Designing a small helical binder for an Oikopleura dioica GAF domain-containing protein

The target, a GAF domain-containing protein from Oikopleura dioica: MNRSEFYKALVADFVALVGDSSDVISNTANLSSLLFTRLRAEYGESATNWAGFYFRSSPTELKLGPFCGEPACQLLRFNKGVCGAAARDKKTLLVKDVHAFPGHVACDERSNSELVVPLFFKPAGKDPIVIAVLDMDSPKIGGFSECDQEHCEKLVQILQEKCDFQRLLNYYSLDYNSL

The starting binder, 64 residues long: GLTPAELVVRRARKQAALGDEQLFRQVQNIFRVRLRKQGLSDAEVEGYAREMERLYFEYRRELQ

In silico complex, binder last:
Amino acid sequence: MNRSEFYKALVADFVALVGDSSDVISNTANLSSLLFTRLRAEYGESATNWAGFYFRSSPTELKLGPFCGEPACQLLRFNKGVCGAAARDKKTLLVKDVHAFPGHVACDERSNSELVVPLFFKPAGKDPIVIAVLDMDSPKIGGFSECDQEHCEKLVQILQEKCDFQRLLNYYSLDYNSL
Amino acid sequence: GLTPAELVVRRARKQAALGDEQLFRQVQNIFRVRLRKQGLSDAEVEGYAREMERLYFEYRRELQ
Repeated sequence: MNRSEFYKALVADFVALVGDSSDVISNTANLSSLLFTRLRAEYGESATNWAGFYFRSSPTELKLGPFCGEPACQLLRFNKGVCGAAARDKKTLLVKDVHAFPGHVACDERSNSELVVPLFFKPAGKDPIVIAVLDMDSPKIGGFSECDQEHCEKLVQILQEKCDFQRLLNYYSLDYNSL
Repeated sequence: GLTPAELVVRRARKQAALGDEQLFRQVQNIFRVRLRKQGLSDAEVEGYAREMERLYFEYRRELQ
């Protein structure tokens, strides 16, 4: 299956899985599972070695959320790593080779490329803030391309439309105005 | 891949450059888990973890 057709099917399945659920934990857990298991089933185990989420836990920190793969760092900072940079700079980072990325945090030496997509929360009448990141690692150099970026941004958009991110802020005792 | 001894040096140097001891401790613990999964004994795992820590602080001092 070509990569675009693969993602179109995955997006349709994720929409069905989400249904009417606004639960951040369940929806991010299921998306992590779909990305991890489906990419590996279609393209082999080297397609990805980690797919998951980090949630904003302070003005400058991210905490480990649902994921599939080997154990990962529990806390990341905005000033370090690809996840931190994506959250800080409020944009997707498609990193062909993590060894060429200054300040990359290597929680797992097997990761050679990385795609990180920020998730935004926009309360009514307020500016968007970064609330989370989707993080995907591959053991291949150049394991992700613009196709992966485009479709992962669509998946993140679904999460942004469906999930109750106010509950996530409450979980970490975060005030929107401090972010 | 890299041997445990080579990983110890590489991780210590990289983490010392980042300058975040809490992050280093997380990376050190993930390394312990990985080595145990590979079948190393408790003594071997802790030996590598202690050496990583020794090098981390040595490299931190060199950067200051």

The site is mostly loop. One target stretch runs from Glu70 through a short strand (Leu75 to Arg77) to Lys80, and another from Gly103 to Arg110, with hydrophobic Val105 and Ala106 and acidic Asp108 and Glu109. The binder meets them with two helices and the connecting loop. All structures and outcomes here are model predictions, and experiments could tell a different story.

Each round mutates the parent sequence, meaning the best binder so far.

Round 1. What does L7R + L23I, one mutation in each helix, do? Result: predicted affinity increases, and both mutations enter the parent sequence. Binder Leu7 rests against target Glu109, whereas Arg7 forms a salt bridge with it. Leu23 lies against target Val105, while Ile23 only grazes it and nearby residues. The charge pair is a plausible cause, but neither mutation is tested alone.

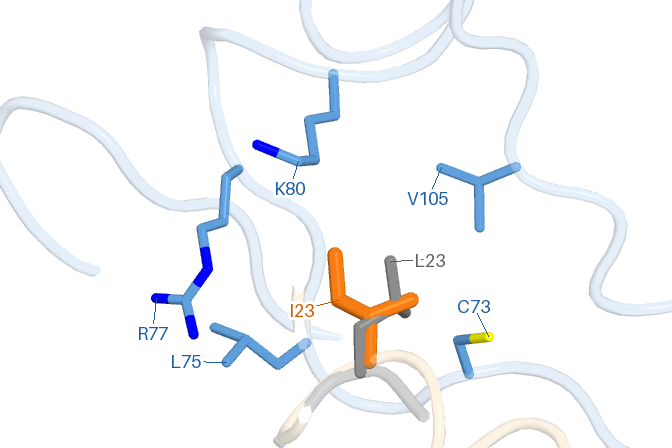
Binder mutation L23I, with the old side chain in gray, the new one in orange and target residues, including Leu75, Arg77 and Val105, in blue. Throughout, dashed lines are the polar contacts of just the one model drawn; some don't hold up in repeat predictions, and the text doesn't count them.

Round 2. How does R11S + I30Y + R34K, spanning both helices, fare? Result: it scores far below the parent sequence, which stays. In the parent, binder Arg11 and Arg34 pair with target Glu109 and Asp108 respectively, and Ile30 nestles against target Ala72, Cys73 and Cys107. The mutant cannot be placed reliably on the target. Tyrosine may be too bulky for that spot, but any of the three mutations could be responsible.

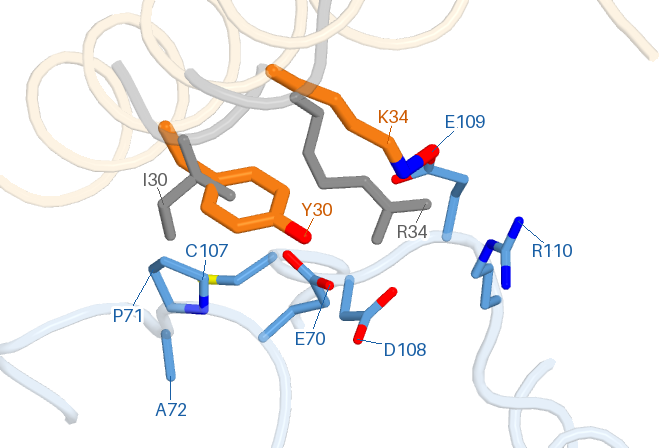
Binder mutations I30Y + R34K near target Ala72, Cys107, Asp108 and Arg110.

Round 3. What happens with Q15H in helix 1? Result: a predicted gain, so His15 is kept. Binder Gln15 hardly reaches target Ala106, while histidine sits against it and hydrogen bonds to its backbone. The compact ring seems to suit this loop by offering a flat surface and a polar group together.

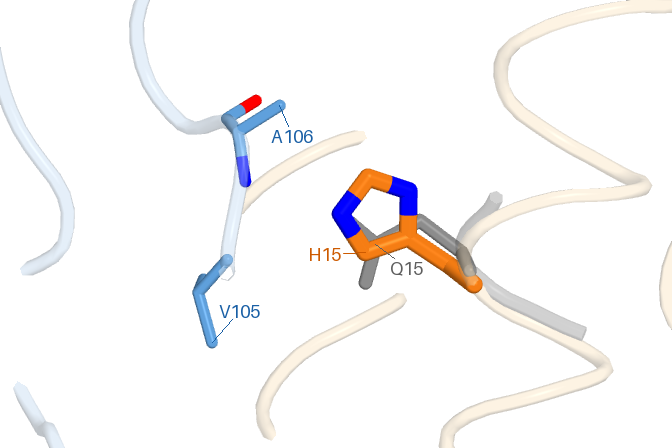
Binder mutation Q15H beside target Val105 and Ala106.

Round 4. What about I23V + K37R, both in helix 2? Result: the modelled interaction gets much weaker, and both are discarded. Binder Val23 brushes target Leu75 and Val105 just as isoleucine does, and Arg37 keeps lysine's salt bridge to target Glu70. These contacts do not explain the drop. Elsewhere, binder His15 loses its hold on target Ala106, which suggests a subtle shift in how the binder sits.

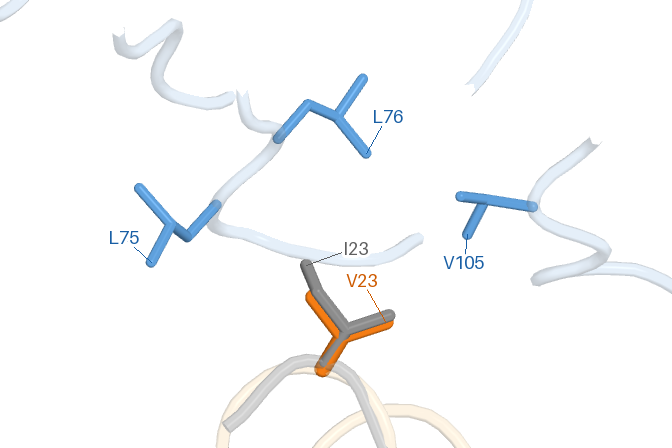
Binder mutation I23V near target Leu75 and Val105.

Round 5. Where does L18S + D20E, in helix 1 and the following loop, lead? Result: to a large predicted loss, leaving the parent sequence unchanged. In the parent, binder Leu18 covers target Lys80, Gly103 and Val105, and Asp20 forms a salt bridge with target Arg77. The mutant has no dependable binding pose. Serine removes hydrophobic surface and glutamate moves the charge outward, and either could matter.

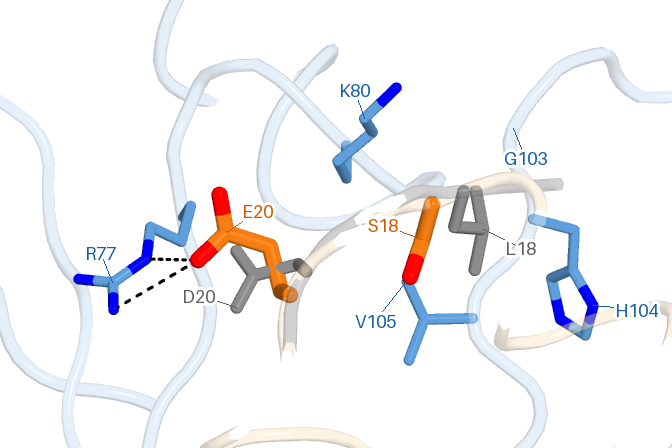
Binder mutations L18S + D20E near target Arg77, Lys80, Gly103 and Val105.

Round 6. How does R11L in helix 1 compare? Result: it is predicted to strengthen binding and joins the parent sequence. Binder Leu11 still leans on target Glu109 but gives up arginine's hydrogen bond to the target Ala106 backbone. Meanwhile, binder Asp20 gains a salt bridge to target Lys80 and Ile23 settles against target Val105, though Arg7 stops packing against Glu109. The benefit may come from better seating overall.

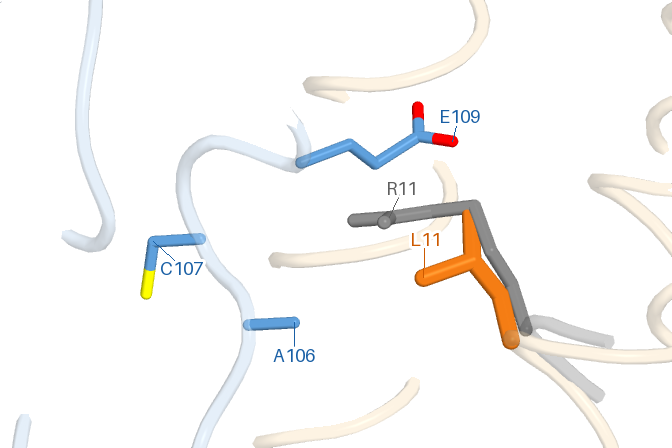
Binder mutation R11L near target Ala106 and Glu109.

Round 7. What is the effect of L18D + F31M, one in each helix? Result: predicted affinity decreases sharply, and neither is kept. Binder Asp18 makes a salt bridge with target Lys80 but abandons Gly103 and Val105, and Met31 loses phenylalanine's faint contact with target Glu109. Binder His15 also loses its hydrogen bond to target Ala106. A charge pair may be a poor trade for leucine's coverage, although F31M could contribute.

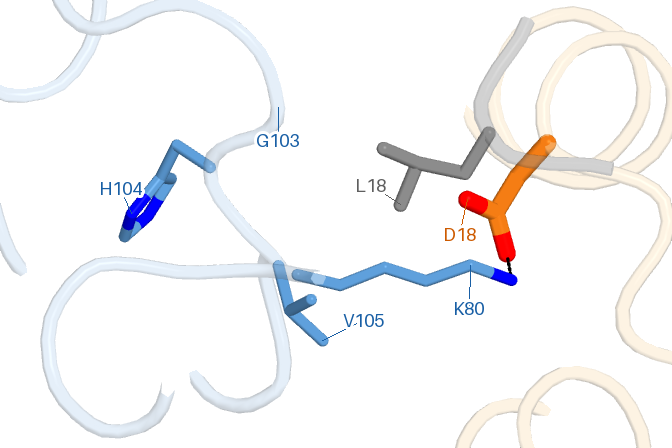
Binder mutation L18D near target Lys80, Gly103 and Val105.

Round 8. What does I23R do in helix 2? Result: the design scores far below the parent sequence and is dropped. Binder Ile23 fits against target Arg77 and Val105, but with arginine the model finds no convincing placement. A long, positive side chain probably sits badly between a hydrophobic valine and another arginine.

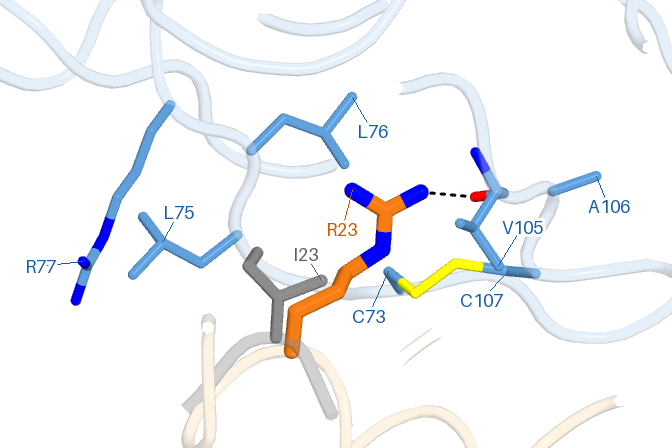
Binder mutation I23R near target Leu75, Arg77 and Val105.

Round 9. How does L18M + I23V + K37E, across both helices, turn out? Result: the modelled interaction gets far weaker, so the parent sequence stands. Binder Met18 keeps leucine's contacts and adds target His104, while Val23 keeps target Val105 but loses Arg77. Binder Glu37 replaces the salt bridge to target Glu70 with neighbouring negative charges. Repulsion is a likely factor, though I23V also appears in the loss in round 4.

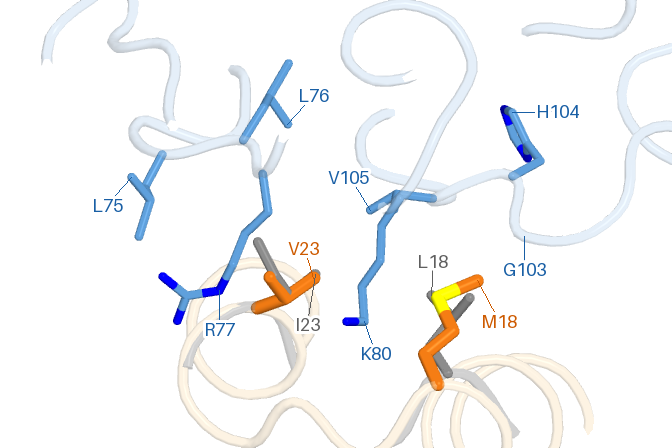
Binder mutations L18M + I23V near target Arg77, Lys80, His104 and Val105.

Round 10. What comes of V9D + A17P in helix 1 together with Q38E in helix 2? Result: predicted affinity increases, and all three are carried forward. None of these positions contacts the target consistently, before or after. Elsewhere, binder His15 gains contact with target Val105, and Phe31 and Arg34 close in on target Glu109, while Leu11 leaves Glu109 and Leu18 leaves Val105. The effect looks indirect and cannot be assigned to one mutation.

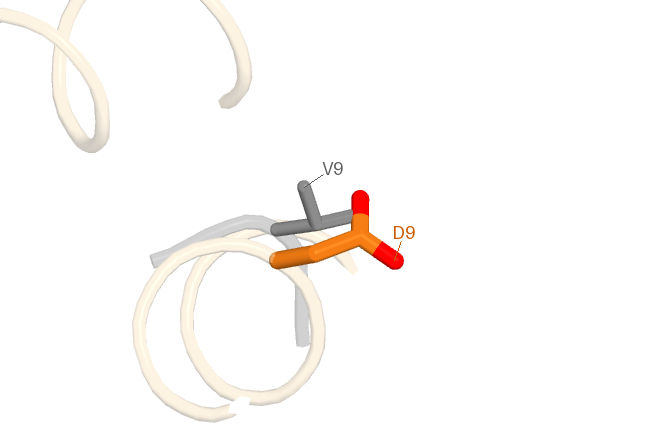
Binder mutation V9D, with no target residue close enough to be drawn.

Round 11. What about H15W in helix 1? Result: a large predicted loss, so His15 remains. Tryptophan still lies against target Val105 and Ala106 but lacks the hydrogen bond to the Ala106 backbone. Binder Lys14 also loses target Ala106 and Asp20 loses target Lys80, despite new contacts for Leu18. The larger ring appears to disturb its neighbours while giving up a useful polar anchor.

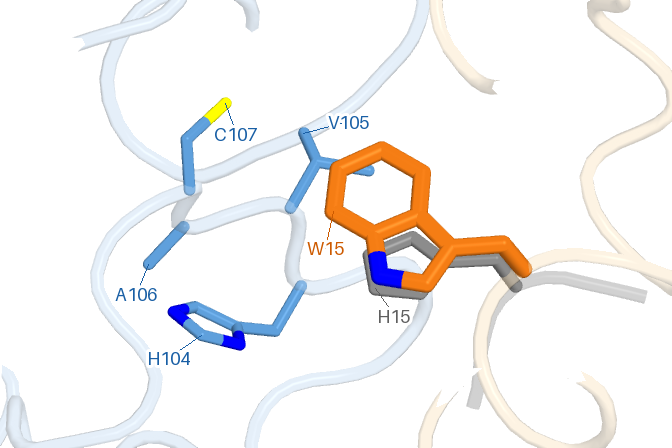
Binder mutation H15W beside target Val105 and Ala106.

Round 12. How does Q26L in helix 2 fare? Result: it is predicted to weaken binding greatly and is set aside. Both side chains touch target Cys73 and Leu75, but only glutamine hydrogen bonds to the backbone of Gln74 and Leu75. Leucine probably covers those polar groups without satisfying them, and new contact between binder Ile23 and target Leu75 does not compensate.

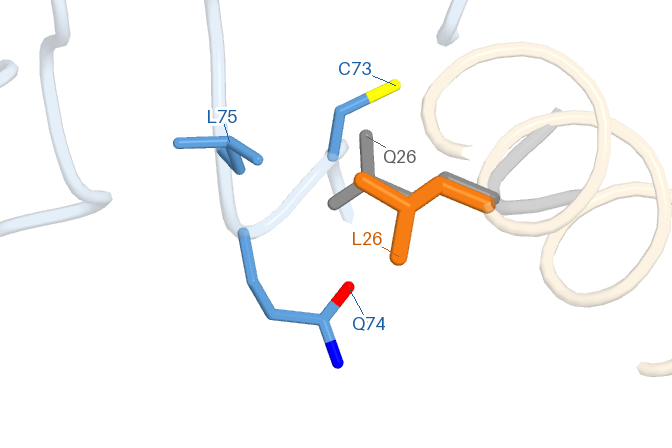
Binder mutation Q26L beside target Cys73, Gln74 and Leu75.

Round 13. What happens with R34D in helix 2? Result: predicted affinity decreases, and Arg34 stays. Binder Arg34 forms salt bridges with target Asp108 and Glu109, despite lying near positive Arg110. Aspartate pairs with Arg110 instead, but loses those bridges and brings its negative charge close to Glu109. On balance, this mixed patch seems to prefer the long, positive side chain.

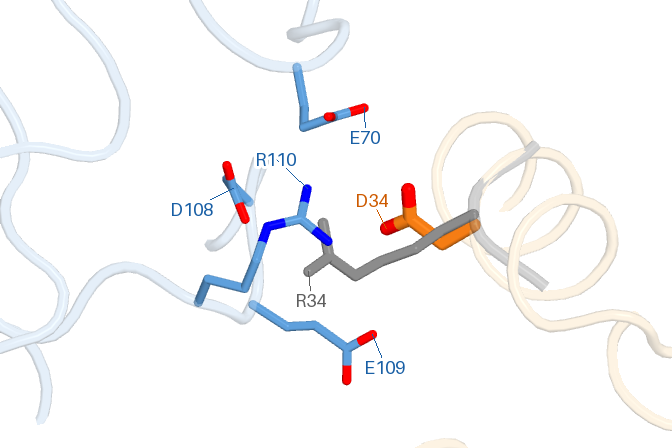
Binder mutation R34D near target Asp108, Glu109 and Arg110.

Round 14. What is the effect of F31K in helix 2? Result: the modelled interaction gets weaker, so the parent sequence keeps Phe31. Lysine swaps the ring's packing against target Glu109 for a salt bridge, while binder Arg34 loses both its bridge and its packing there. The new charge may simply compete for a partner that is already taken.

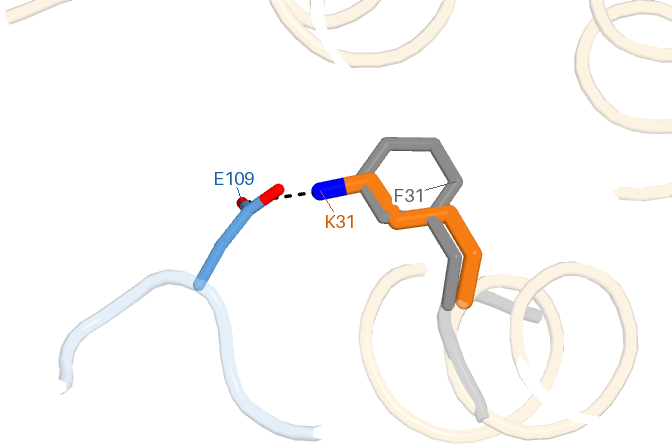
Binder mutation F31K beside target Glu109.

Round 15. How does Q22R + Q26E + F31Y, all in helix 2, compare? Result: it scores below the parent sequence and is not adopted. Binder Arg22 still touches target Leu75 but loses glutamine's hydrogen bond to target Arg77. Glu26 retains the backbone hydrogen bonds, though its packing shifts from target Leu75 to Gln74. Tyr31 only skims target Glu109, and binder Arg34 no longer packs against Glu109 or Arg110. The cost could be shared among the mutations.

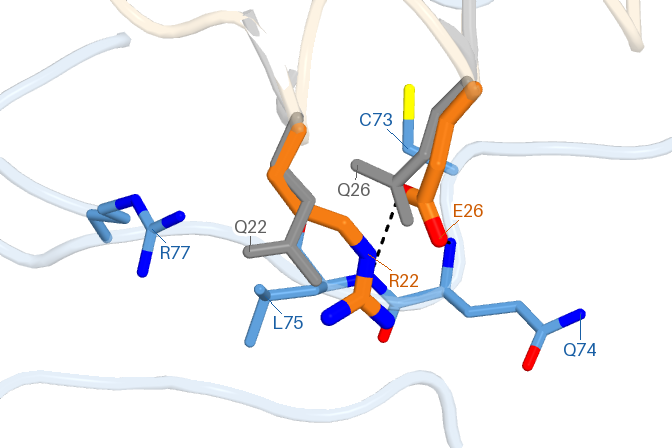
Binder mutations Q26E + Q22R near target Cys73, Gln74, Leu75 and Arg77.

The best design comes from round 10 and carries L7R + V9D + R11L + Q15H + A17P + L23I + Q38E. It scores far above the start in predicted binding, with a confidently modelled interface.

The final binder sequence: GLTPAERVDRLARKHAPLGDEQIFRQVQNIFRVRLRKEGLSDAEVEGYAREMERLYFEYRRELQ

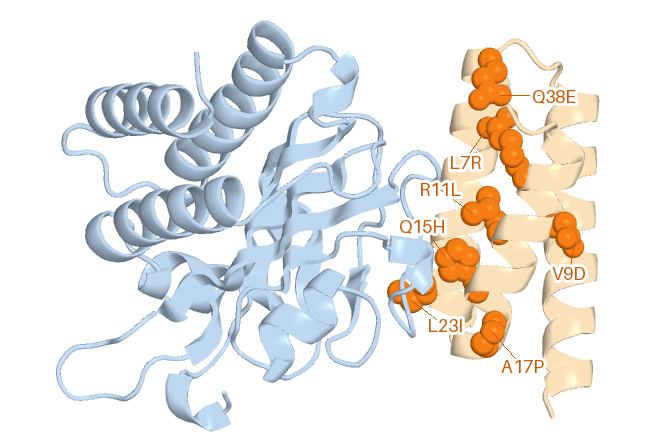
The whole final complex, with the target in pale blue, the binder in pale orange and side chains that differ from the start as orange spheres.

So what does this target want? The predictions favor side chains that hydrogen bond to its exposed backbone: binder His15 at target Ala106, and Gln26 at target Gln74 and Leu75. They also favor medium-sized hydrophobic residues, with binder Leu18 against target Lys80 and Gly103, Ile23 against Val105, and Ile30 against Ala72, Cys73 and Cys107. The evidence for positions 18 and 30 comes only from combined mutations.

Around these, the favored design matches charges. Binder Arg7 and Arg34 face the target's acidic Asp108 and Glu109 patch, Lys37 meets target Glu70, and Asp20 meets target Arg77 and Lys80. Binder Lys14 and Gln22 add hydrogen bonds to target His104 and Arg77, respectively.

The predictions argue against tryptophan at binder position 15, arginine at 23, leucine at 26 and aspartate at 34. Nor do they reward every charge placed near Glu109: leucine is preferred to arginine at 11 and phenylalanine to lysine at 31, so a charge is worth adding only where it leaves the neighbouring contacts intact.